# An antibody Fv against a Caenorhabditis remanei NR LBD protein

The surface covered by this antibody Fv was a mostly helical face of the NR LBD domain-containing protein from Caenorhabditis remanei, where charged side chains lay among nonpolar ones. Nothing here was measured: the structures were predicted, and every statement about binding was inferred from them.

Target: MLTATAPTVVPEEQYGEVKGKLRSLAILKKHPRAFLPELEMFLKAVEMIYSTAETLRQSAATKENTEQIKALMLRSSCYEDILVRVVLGGEKLVDVLGKNSKYRKNCI

Starting Fv: VH: QVQLQESGPGLVKPSETLSLTCAVSGHSISSGYHWGWIRQPPGRGLEWIGSISHSGSTFTNPSLKSRATISVDTSKNQFSLKLNSVTAADTAVYYCARMYLLDLRKMYWGQGTLVTVSS VL: DIQLTQSPSFLSASVGDRVTIICRASQGIYSNLAWYQQKPGKAPKLLIYAADSLQSGVPSRFSGSGSGTEFTLTISSLQPEDFATYYCQQGYKLPLTFGQGTKVEIK

Backbone model:
Amino acid sequence: MLTATAPTVVPEEQYGEVKGKLRSLAILKKHPRAFLPELEMFLKAVEMIYSTAETLRQSAATKENTEQIKALMLRSSCYEDILVRVVLGGEKLVDVLGKNSKYRKNCI
Amino acid sequence: QVQLQESGPGLVKPSETLSLTCAVSGHSISSGYHWGWIRQPPGRGLEWIGSISHSGSTFTNPSLKSRATISVDTSKNQFSLKLNSVTAADTAVYYCARMYLLDLRKMYWGQGTLVTVSS
Amino acid sequence: DIQLTQSPSFLSASVGDRVTIICRASQGIYSNLAWYQQKPGKAPKLLIYAADSLQSGVPSRFSGSGSGTEFTLTISSLQPEDFATYYCQQGYKLPLTFGQGTKVEIK
């Protein structure tokens, strides 16, 4: 019996979440707290990062593109955490970005 | 295919610390999901304990915030729960889960492990 | 915290019956509601997400509806394997919360 190694042409689980993240962001942007003016910059940054990653994912499946998507997802994670805390958690942005905050040091 | 497996002591004495580990296989824990804990007391409903992002940021149910610590060990592909100062009310089946807090469509549950708090 | 209240807490129905379970939220959550099925000794299984979207691999006899504060899970023709406890869950606001459950018994 021939055992074939099936090529993996479906987006990989670790990188295939970009489309899911775009959908999640669209849902988050409908949340009343997502209209807070102080969040506009973070929402735009995350949207730009996700859109860039989606463009790369639809391009050639090269090692370079894969590494760039990974870097973009790591970069977006900090903004995601801030958005989750303020929008879903009800925290104030000034408190999330307080002195000694890891977000102040690592994101901004 | 992702698989989540809880492990830890099944019996914990009152006032001690409950410690559980979730081993993740089939996916890297650094893959951009959130990794969480949910519990279910016998014959009762489900309670979300909290989650940790792949970047290490934690979100914890305010009802448990003073006692619960969630951590991740990327080198072992595991994440963990510690719950301090347990009482009989902490007896429950504990589930680990892969989750997206922004999107309800991607929650995948482990099999669960019963932890009994008794002297 | 957003409280979810399910009704009924318990129901008994025959195979082939149409079953309806209601979940009511203490504040508006738009469509950020999921439904889970849990059989004894097993982890909950996702049935419906985003209030009305059927999860892959879930039979079409399951459907969800509602928005705002009131949501409904419907089983159009109850099957023997649908004997279980059903939970709603909101994902609109932290902490994530679940309804108290609805136990469905066949008979």
């Amino acid at each position: 019996m021939l055992t074939a190694t099936a090529p993996t042409v479906v987006p990989e689980e670790q990188y295939g979440e970009v489309k899911g993240k775009l959908r999640s962001l669209a849902i988050l942007k409908k949340h009343p707290r997502a209209f807070l003016p102080e969040l506009e910059m973070f929402l735009k940054a995350v949207e730009m990062i996700y859109s860039t990653a989606e463009t790369l994912r639809q391009s050639a499946a090269t090692k370079e593109n894969t590494e760039q998507i990974k870097a973009l997802m790591l970069r977006s994670s900090c903004y995601e955490d801030i958005l989750v805390r303020v929008v879903l958690g009800g925290e104030k942005l000034v408190d999330v970005l307080g002195k000694n905050s890891k977000y102040r040091k690592n994101c901004i | 295919q992702v698989q989540l497996q809880e492990s830890g002591p099944g019996l914990v004495k009152p006032s001690e610390t409950l410690s559980l580990t979730c081993a993740v296989s089939g996916h890297s824990i650094s893959s951009g999901y959130h990794w969480g804990w949910i519990r279910q007391p016998p014959g009762r409903g489900l309670e979300w304990i909290g989650s940790i992002s792949h970047s290490g940021s934690t979100f914890t149910n305010p009802s448990l915030k003073s006692r619960a610590t969630i951590s991740v060990d990327t080198s072992k592909n595991q994440f963990s729960l510690k719950l301090n100062s347990v009482t009989a009310a902490d007896t429950a089946v504990y589930y680990c889960a892969r989750m997206y807090l922004l999107d309800l469509r991607k929650m995948y549950w482990g099999q669960g492990t019963l932890v009994t708090v008794s002297s | 915290d957003i409280q979810l209240t399910q009704s009924p807490s318990f129901l008994s129905a025959s195979v082939g019956d149409r079953v309806t379970i209601i979940c009511r939220a203490s504040q508006g959550i738009y469509s950020n509601l999921a439904w889970y099925q849990q059989k004894p000794g097993k982890a909950p299984k996702l049935l419906i997400y985003a209030a009305d979207s059927l999860q892959s691999g879930v039979p079409s006899r399951f459907s969800g509806s509602g928005s705002g504060t009131e949501f409904t899970l419907t089983i159009s023709s109850l099957q023997p394997e649908d004997f279980a406890t059903y939970y709603c869950q909101q994902g609109y606001k932290l902490p994530l919360t679940f309804g108290q459950g609805t136990k469905v018994e066949i008979k």

Numbering runs sequentially along each chain rather than by an antibody scheme. Binder residues are labelled heavy-chain or light-chain, and unlabelled residues belong to the target. Each mutant was made from, and compared with, the best design so far, called the template.

## The charged patches and the H31 loop

Heavy-chain Y33R+T58Y+F59K+R98N was predicted to be strongly deleterious. It could not be placed reliably on the target, so only the old contacts offered clues. Heavy-chain R98 had formed a salt bridge with E13, heavy-chain Y33 had rested on E17, and the heavy-chain T58 backbone had hydrogen-bonded to R85. Heavy-chain F59 had lain against V84 and R85, where lysine would trade an aromatic face for a potentially repulsive charge.

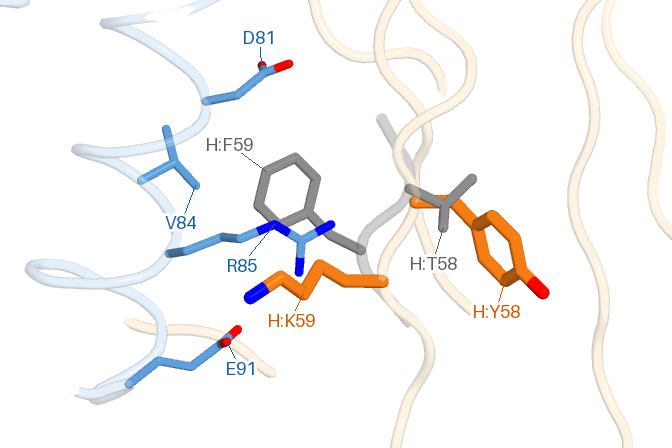
Heavy-chain F59K+T58Y laid onto the template's pose near D81, V84, R85 and E91, with old side chains gray, new ones orange and target residues blue. In every panel, a dashed line is a polar contact in that particular model; a bond that most other predictions lack is treated as absent in the text.

The mutant with heavy-chain H27K+Y33K+F59W and light-chain Y92D was expected to be a much weaker binder. Its position was also uncertain. Lysines might have suited E13 and E17, which heavy-chain H27 and Y33 had touched, but any benefit went unseen. Tryptophan may have been too bulky beside V84, while aspartate removed the light-chain ring that had covered H31 and P32.

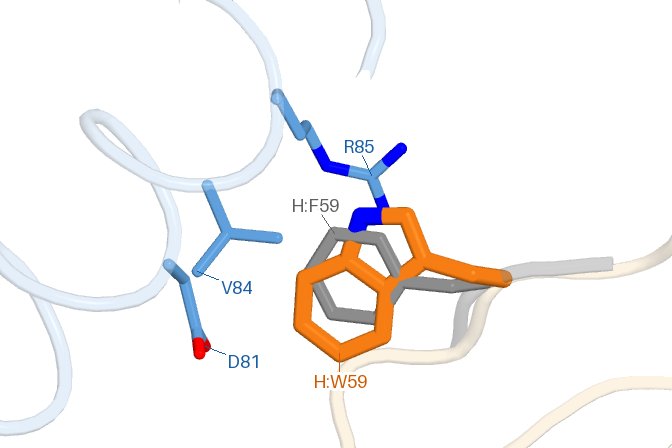
Heavy-chain F59W overlaid on the template's pose beside D81, V84 and R85.

Heavy-chain G32Q+R98E with light-chain Y30K+Y92R was predicted to destabilize the complex severely. No trustworthy arrangement emerged. Heavy-chain G32 had only grazed K21, but the swap at heavy-chain 98 reversed the charge of E13's partner. Both light-chain tyrosines that had leaned on P32 became flexible cations, probably poor substitutes against a nonpolar proline ring.

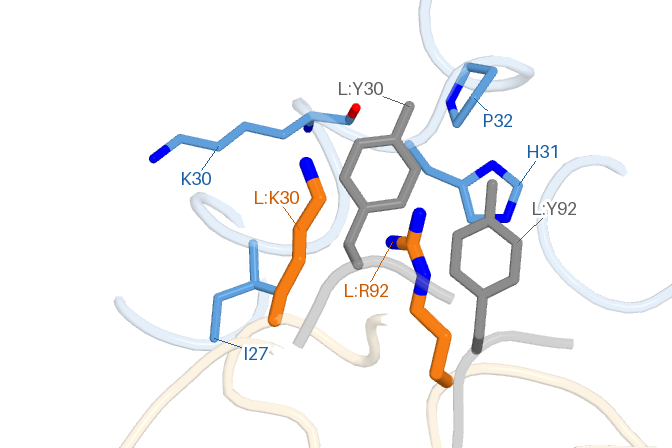
Light-chain Y92R+Y30K with I27, K30, H31 and P32.

## Around L28, V84 and S24

Combining heavy-chain Y33F+L101K+L102N with light-chain L94I was predicted to be very harmful. The binding mode was unresolved. In CDR-H3, heavy-chain L101 had touched V84, and heavy-chain L102 both L28 and V84, so polar replacements plausibly spoiled a hydrophobic contact. The other swaps were milder, although light-chain L94 had paired its backbone with L88 and touched G89.

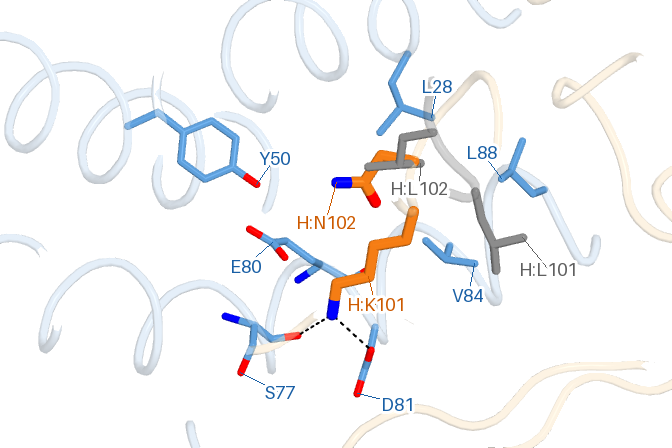
Heavy-chain L102N+L101K among L28, E80, V84 and L88.

For heavy-chain S31D+F59H+D103Y with light-chain Y92I, the expectation was a far weaker binder. Here too the model found no dependable placement. Heavy-chain S31 had lacked a steady partner, whereas heavy-chain D103 had hydrogen-bonded to S24, a bond that the much longer tyrosine might not reproduce. The rings facing V84 and P32 changed as well, leaving several suspects.

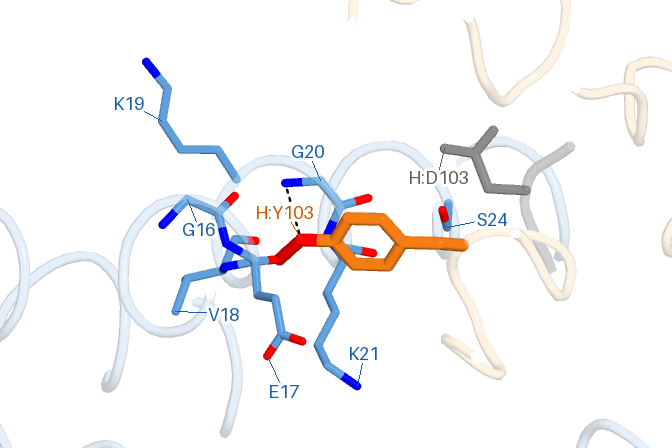
Heavy-chain D103Y near E17, G20, K21 and S24.

Heavy-chain Y33W+Y100I+L102R plus light-chain Y92F was predicted to be highly deleterious. Without a credible complex, the cause remained a guess. Isoleucine could not make the hydrogen bond from heavy-chain Y100 to E17, and arginine brought charge to the site between L28 and V84. The light-chain swap removed only a hydroxyl, and its own effect could not be separated.

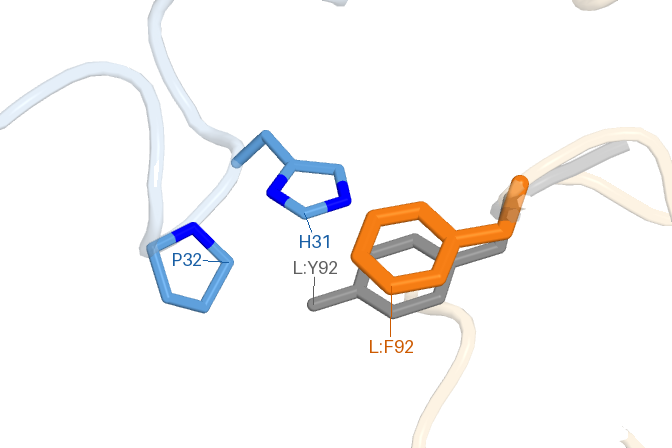
Light-chain Y92F superimposed on the template's pose at H31 and P32.

## The outer loops

Heavy-chain S57A with light-chain Y92D was predicted to be harmful. This pair also left the docking uncertain. Heavy-chain S57 had hydrogen-bonded to D81, R85 and Y103, and alanine had no hydroxyl to offer them. Light-chain Y92 had bonded to H31 through its backbone, which aspartate could in principle do, but the ring against P32 was gone. Either loss could have mattered.

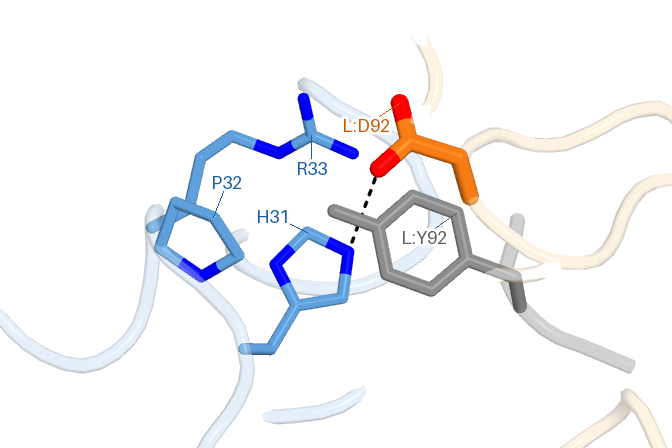
Light-chain Y92D next to H31, P32 and R33.

Heavy-chain G32I with light-chain Y30L was predicted to stabilize the complex. Where glycine had scarcely reached K21, isoleucine nestled against Y15, K21 and M73, probably burying nonpolar surface that had gone unused. The light-chain leucine touched K30 instead of P32, and heavy-chain H34 gained a hydrogen bond to D81. Neither swap was tested alone, and both entered the template.

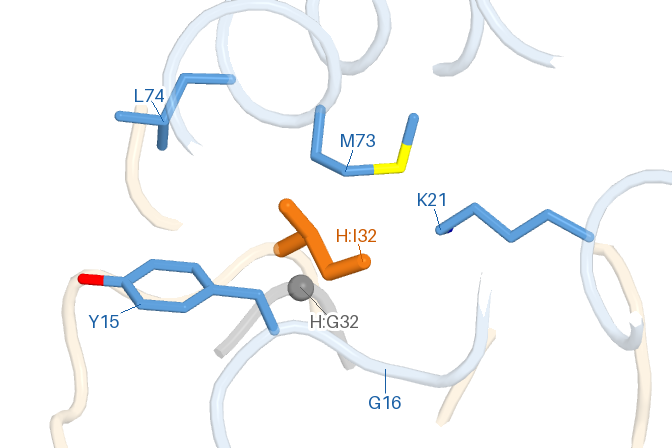
Heavy-chain G32I with Y15, K21 and M73.

A much weaker binder was expected from heavy-chain F59Y+Y100R with light-chain S53G+Y92S. The mutant had no convincing placement. In the template, heavy-chain Y100 had hydrogen-bonded to K21 and E80, so arginine might have suited the acid while repelling the lysine. Heavy-chain F59, lying on D81, V84 and R85, gained a hydroxyl, and light-chain 92 again lost its ring. Light-chain S53 had only brushed R23.

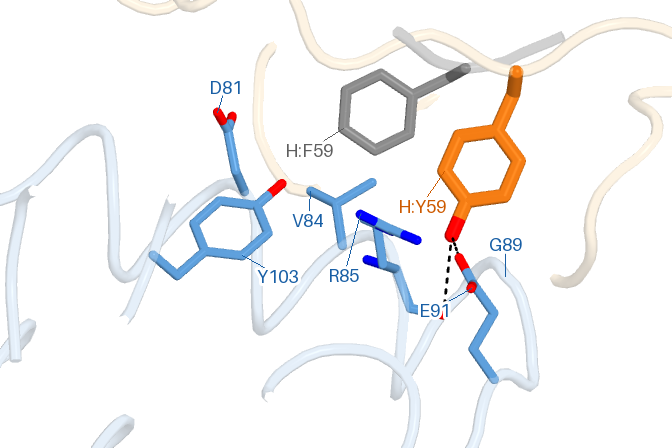
Heavy-chain F59Y beside D81, V84, R85 and Y103.

## CDR-H3 and the E17 region

Heavy-chain Y33F+L102F with light-chain Y30's replacement changed by L30F, plus light-chain S53N, was predicted to be deleterious. At heavy-chain 102, leucine had touched L28, E80, V84 and L88, and phenylalanine exchanged L88 for S24, L25 and L83. The phenylalanines at heavy-chain 33 and light-chain 30 met E17 and P32 respectively, while the asparagine had no steady partner. However, the Fv shifted, losing the heavy-chain H34 bond and F59 contact with D81. The broader packing did not explain the outcome.

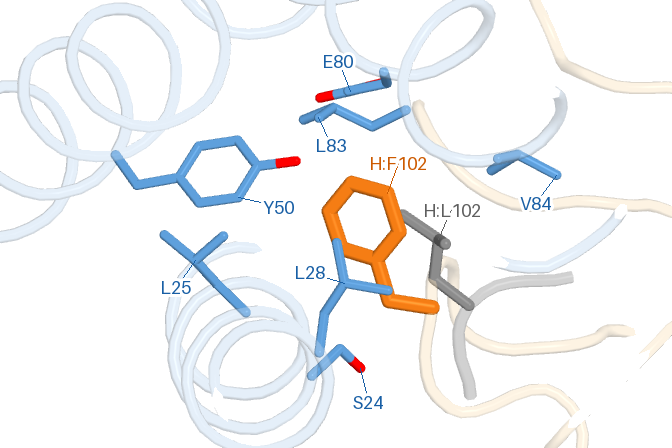
Heavy-chain L102F amid S24, L25, L28, Y50, E80, L83 and V84.

Heavy-chain S57Y+L101V+L102Y+M107R was expected to give a stronger binder. Tyrosine at heavy-chain 102 occupied much the same site as phenylalanine had, but also hydrogen-bonded to Y50, suggesting that this partly polar pocket suited a ring with a hydroxyl. Heavy-chain R107 formed a salt bridge with E17 where methionine had made no steady contact. Heavy-chain Y57 lay against R85 and bonded to it, replacing the serine's bonds to D81 and Y103, and heavy-chain V101 touched E80 rather than V84.

Heavy-chain R98 and Y100 also engaged E17, although the heavy-chain H34 and T58 hydrogen bonds disappeared. All four swaps were carried forward, with the credit shared.

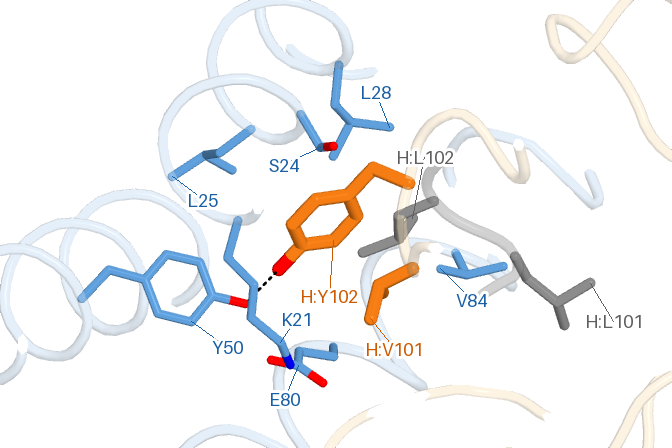
Heavy-chain L102Y+L101V with S24, L25, L28, Y50, E80 and V84.

Heavy-chain I32P+Y33R with light-chain G91N was predicted to be roughly neutral. Proline kept the backbone bond to K21 and the contact with M73, but gave up isoleucine's packing on G16 and K21. Arginine replaced tyrosine's bonds to the G16 and E17 backbone with a salt bridge to E17, perhaps compensating. Light-chain 91 stayed at the fringe of L88. The template was retained, but the result showed that heavy-chain Y33R, part of the first mutant, could be tolerated in this setting.

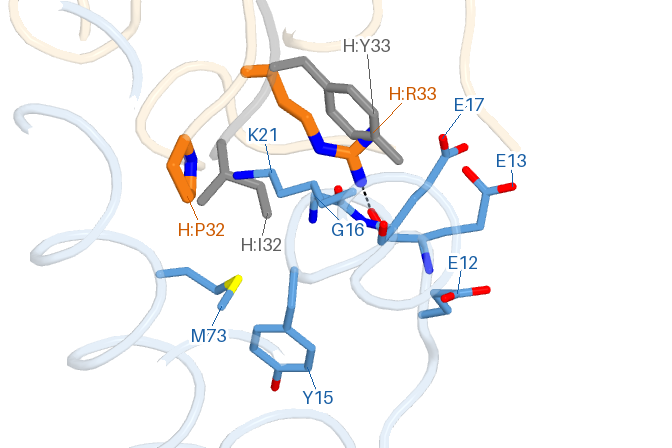
Heavy-chain I32P+Y33R near G16, E17, K21 and M73.

## CDR-H2 and the edges of the interface

Heavy-chain H54L+M99D+L104F was predicted to be beneficial. Histidine had touched L74 and S77, and leucine added M73 and a backbone hydrogen bond to S77. The Fv shifted, bringing heavy-chain S55 against S77 and C78 while heavy-chain R98 and Y100 let go of E17. Heavy-chain 99 had no steady contact before or after, and heavy-chain 104 lost L88. A better nonpolar fit at heavy-chain 54 was the likeliest explanation, though the other swaps could have reshaped CDR-H3. This mutant became the template.

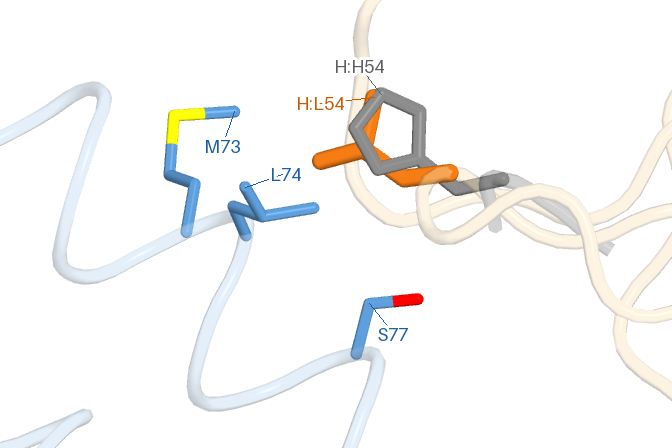
Heavy-chain H54L against M73, L74 and S77.

Heavy-chain G26R with light-chain K93P was predicted to destabilize the complex. The two positions only skimmed E13 and L88 respectively, both before and after, so arginine gained no salt bridge. The neighbouring light-chain Y92 lost its backbone hydrogen bond to H31, possibly because proline constrained the loop.

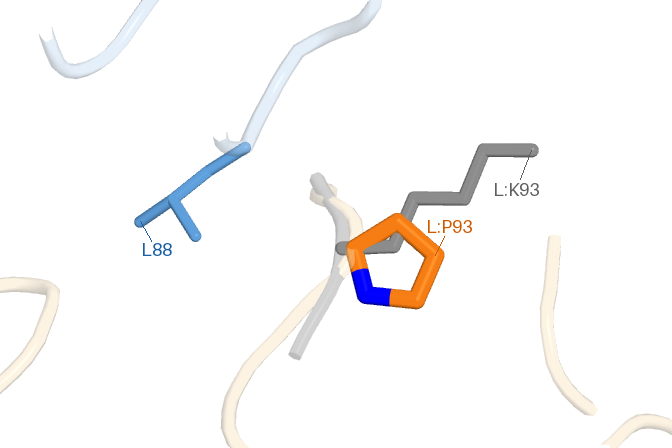
Light-chain K93P beside L88.

With heavy-chain Y33L+Y57S+Y102L+K106G, a weaker binder was expected. Two of these swaps restored starting residues. Serine at heavy-chain 57 recovered D81 and Y103 hydrogen bonds but released R85, and leucine at heavy-chain 102 lost V84 and the hydrogen bond that tyrosine had been making to E80. Heavy-chain L33 touched K21, and heavy-chain 106 lost its faint contacts. As the Fv moved, heavy-chain I32 and L54 lost their backbone bonds, despite gains at heavy-chain T58 and Y100. This supported the two tyrosines without isolating either.

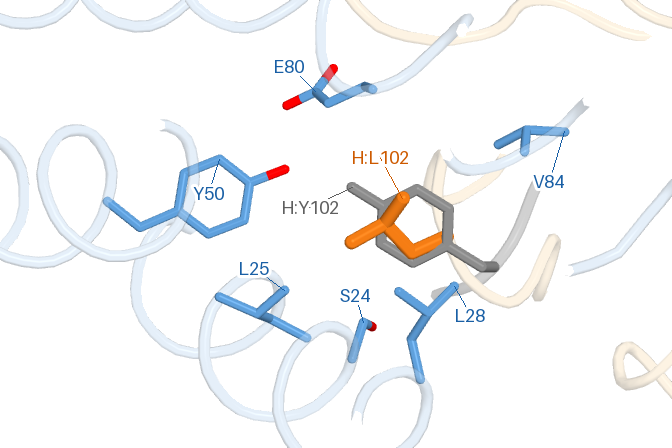
Heavy-chain Y102L with S24, L25, L28, E80 and V84, the template laid onto the mutant's pose.

## What the target wanted

The best design carried heavy-chain G32I+H54L+S57Y+M99D+L101V+L102Y+L104F+M107R and light-chain Y30L. It had a confidently modelled interface and was expected to be a much stronger binder than the start.

Final Fv: VH: QVQLQESGPGLVKPSETLSLTCAVSGHSISSIYHWGWIRQPPGRGLEWIGSISLSGYTFTNPSLKSRATISVDTSKNQFSLKLNSVTAADTAVYYCARDYVYDFRKRYWGQGTLVTVSS VL: DIQLTQSPSFLSASVGDRVTIICRASQGILSNLAWYQQKPGKAPKLLIYAADSLQSGVPSRFSGSGSGTEFTLTISSLQPEDFATYYCQQGYKLPLTFGQGTKVEIK

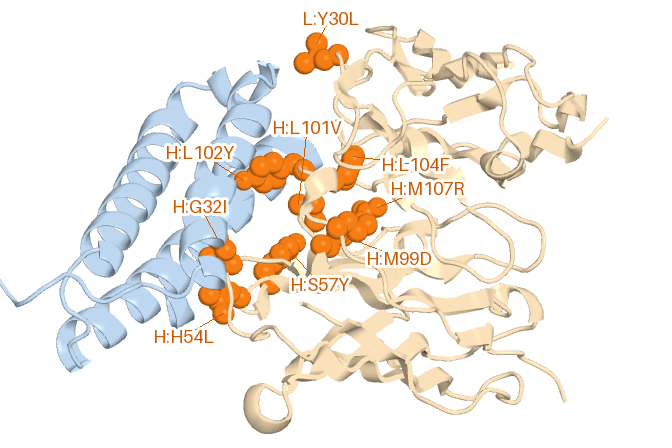
The whole final complex, with the target pale blue, the binder pale orange and side chains that differ from the start as orange spheres.

The predictions favored aliphatic side chains at heavy-chain 32 and 54, covering M73 and its neighbours, and a small hydrophobe at heavy-chain 101 against V84. They favored tyrosines where packing and hydrogen bonding were both available: heavy-chain 57 at R85, heavy-chain 100 at K21, and heavy-chain 102 among L28, E80 and V84. Small polar residues completed the interface, with heavy-chain S53 and S55 bonding to D81 and heavy-chain D103 to S24. Salt bridges to E13 and E17 came and went, and none persisted in the best design.

Heavy-chain F59 and light-chain Y92 seemed worth keeping, since every mutant that changed either was predicted to be harmful, though always alongside other swaps. With the same caution, the predictions argued against asparagine or arginine at heavy-chain 102, charge at heavy-chain 101, and proline at light-chain 93, between the residues whose backbones held H31 and L88.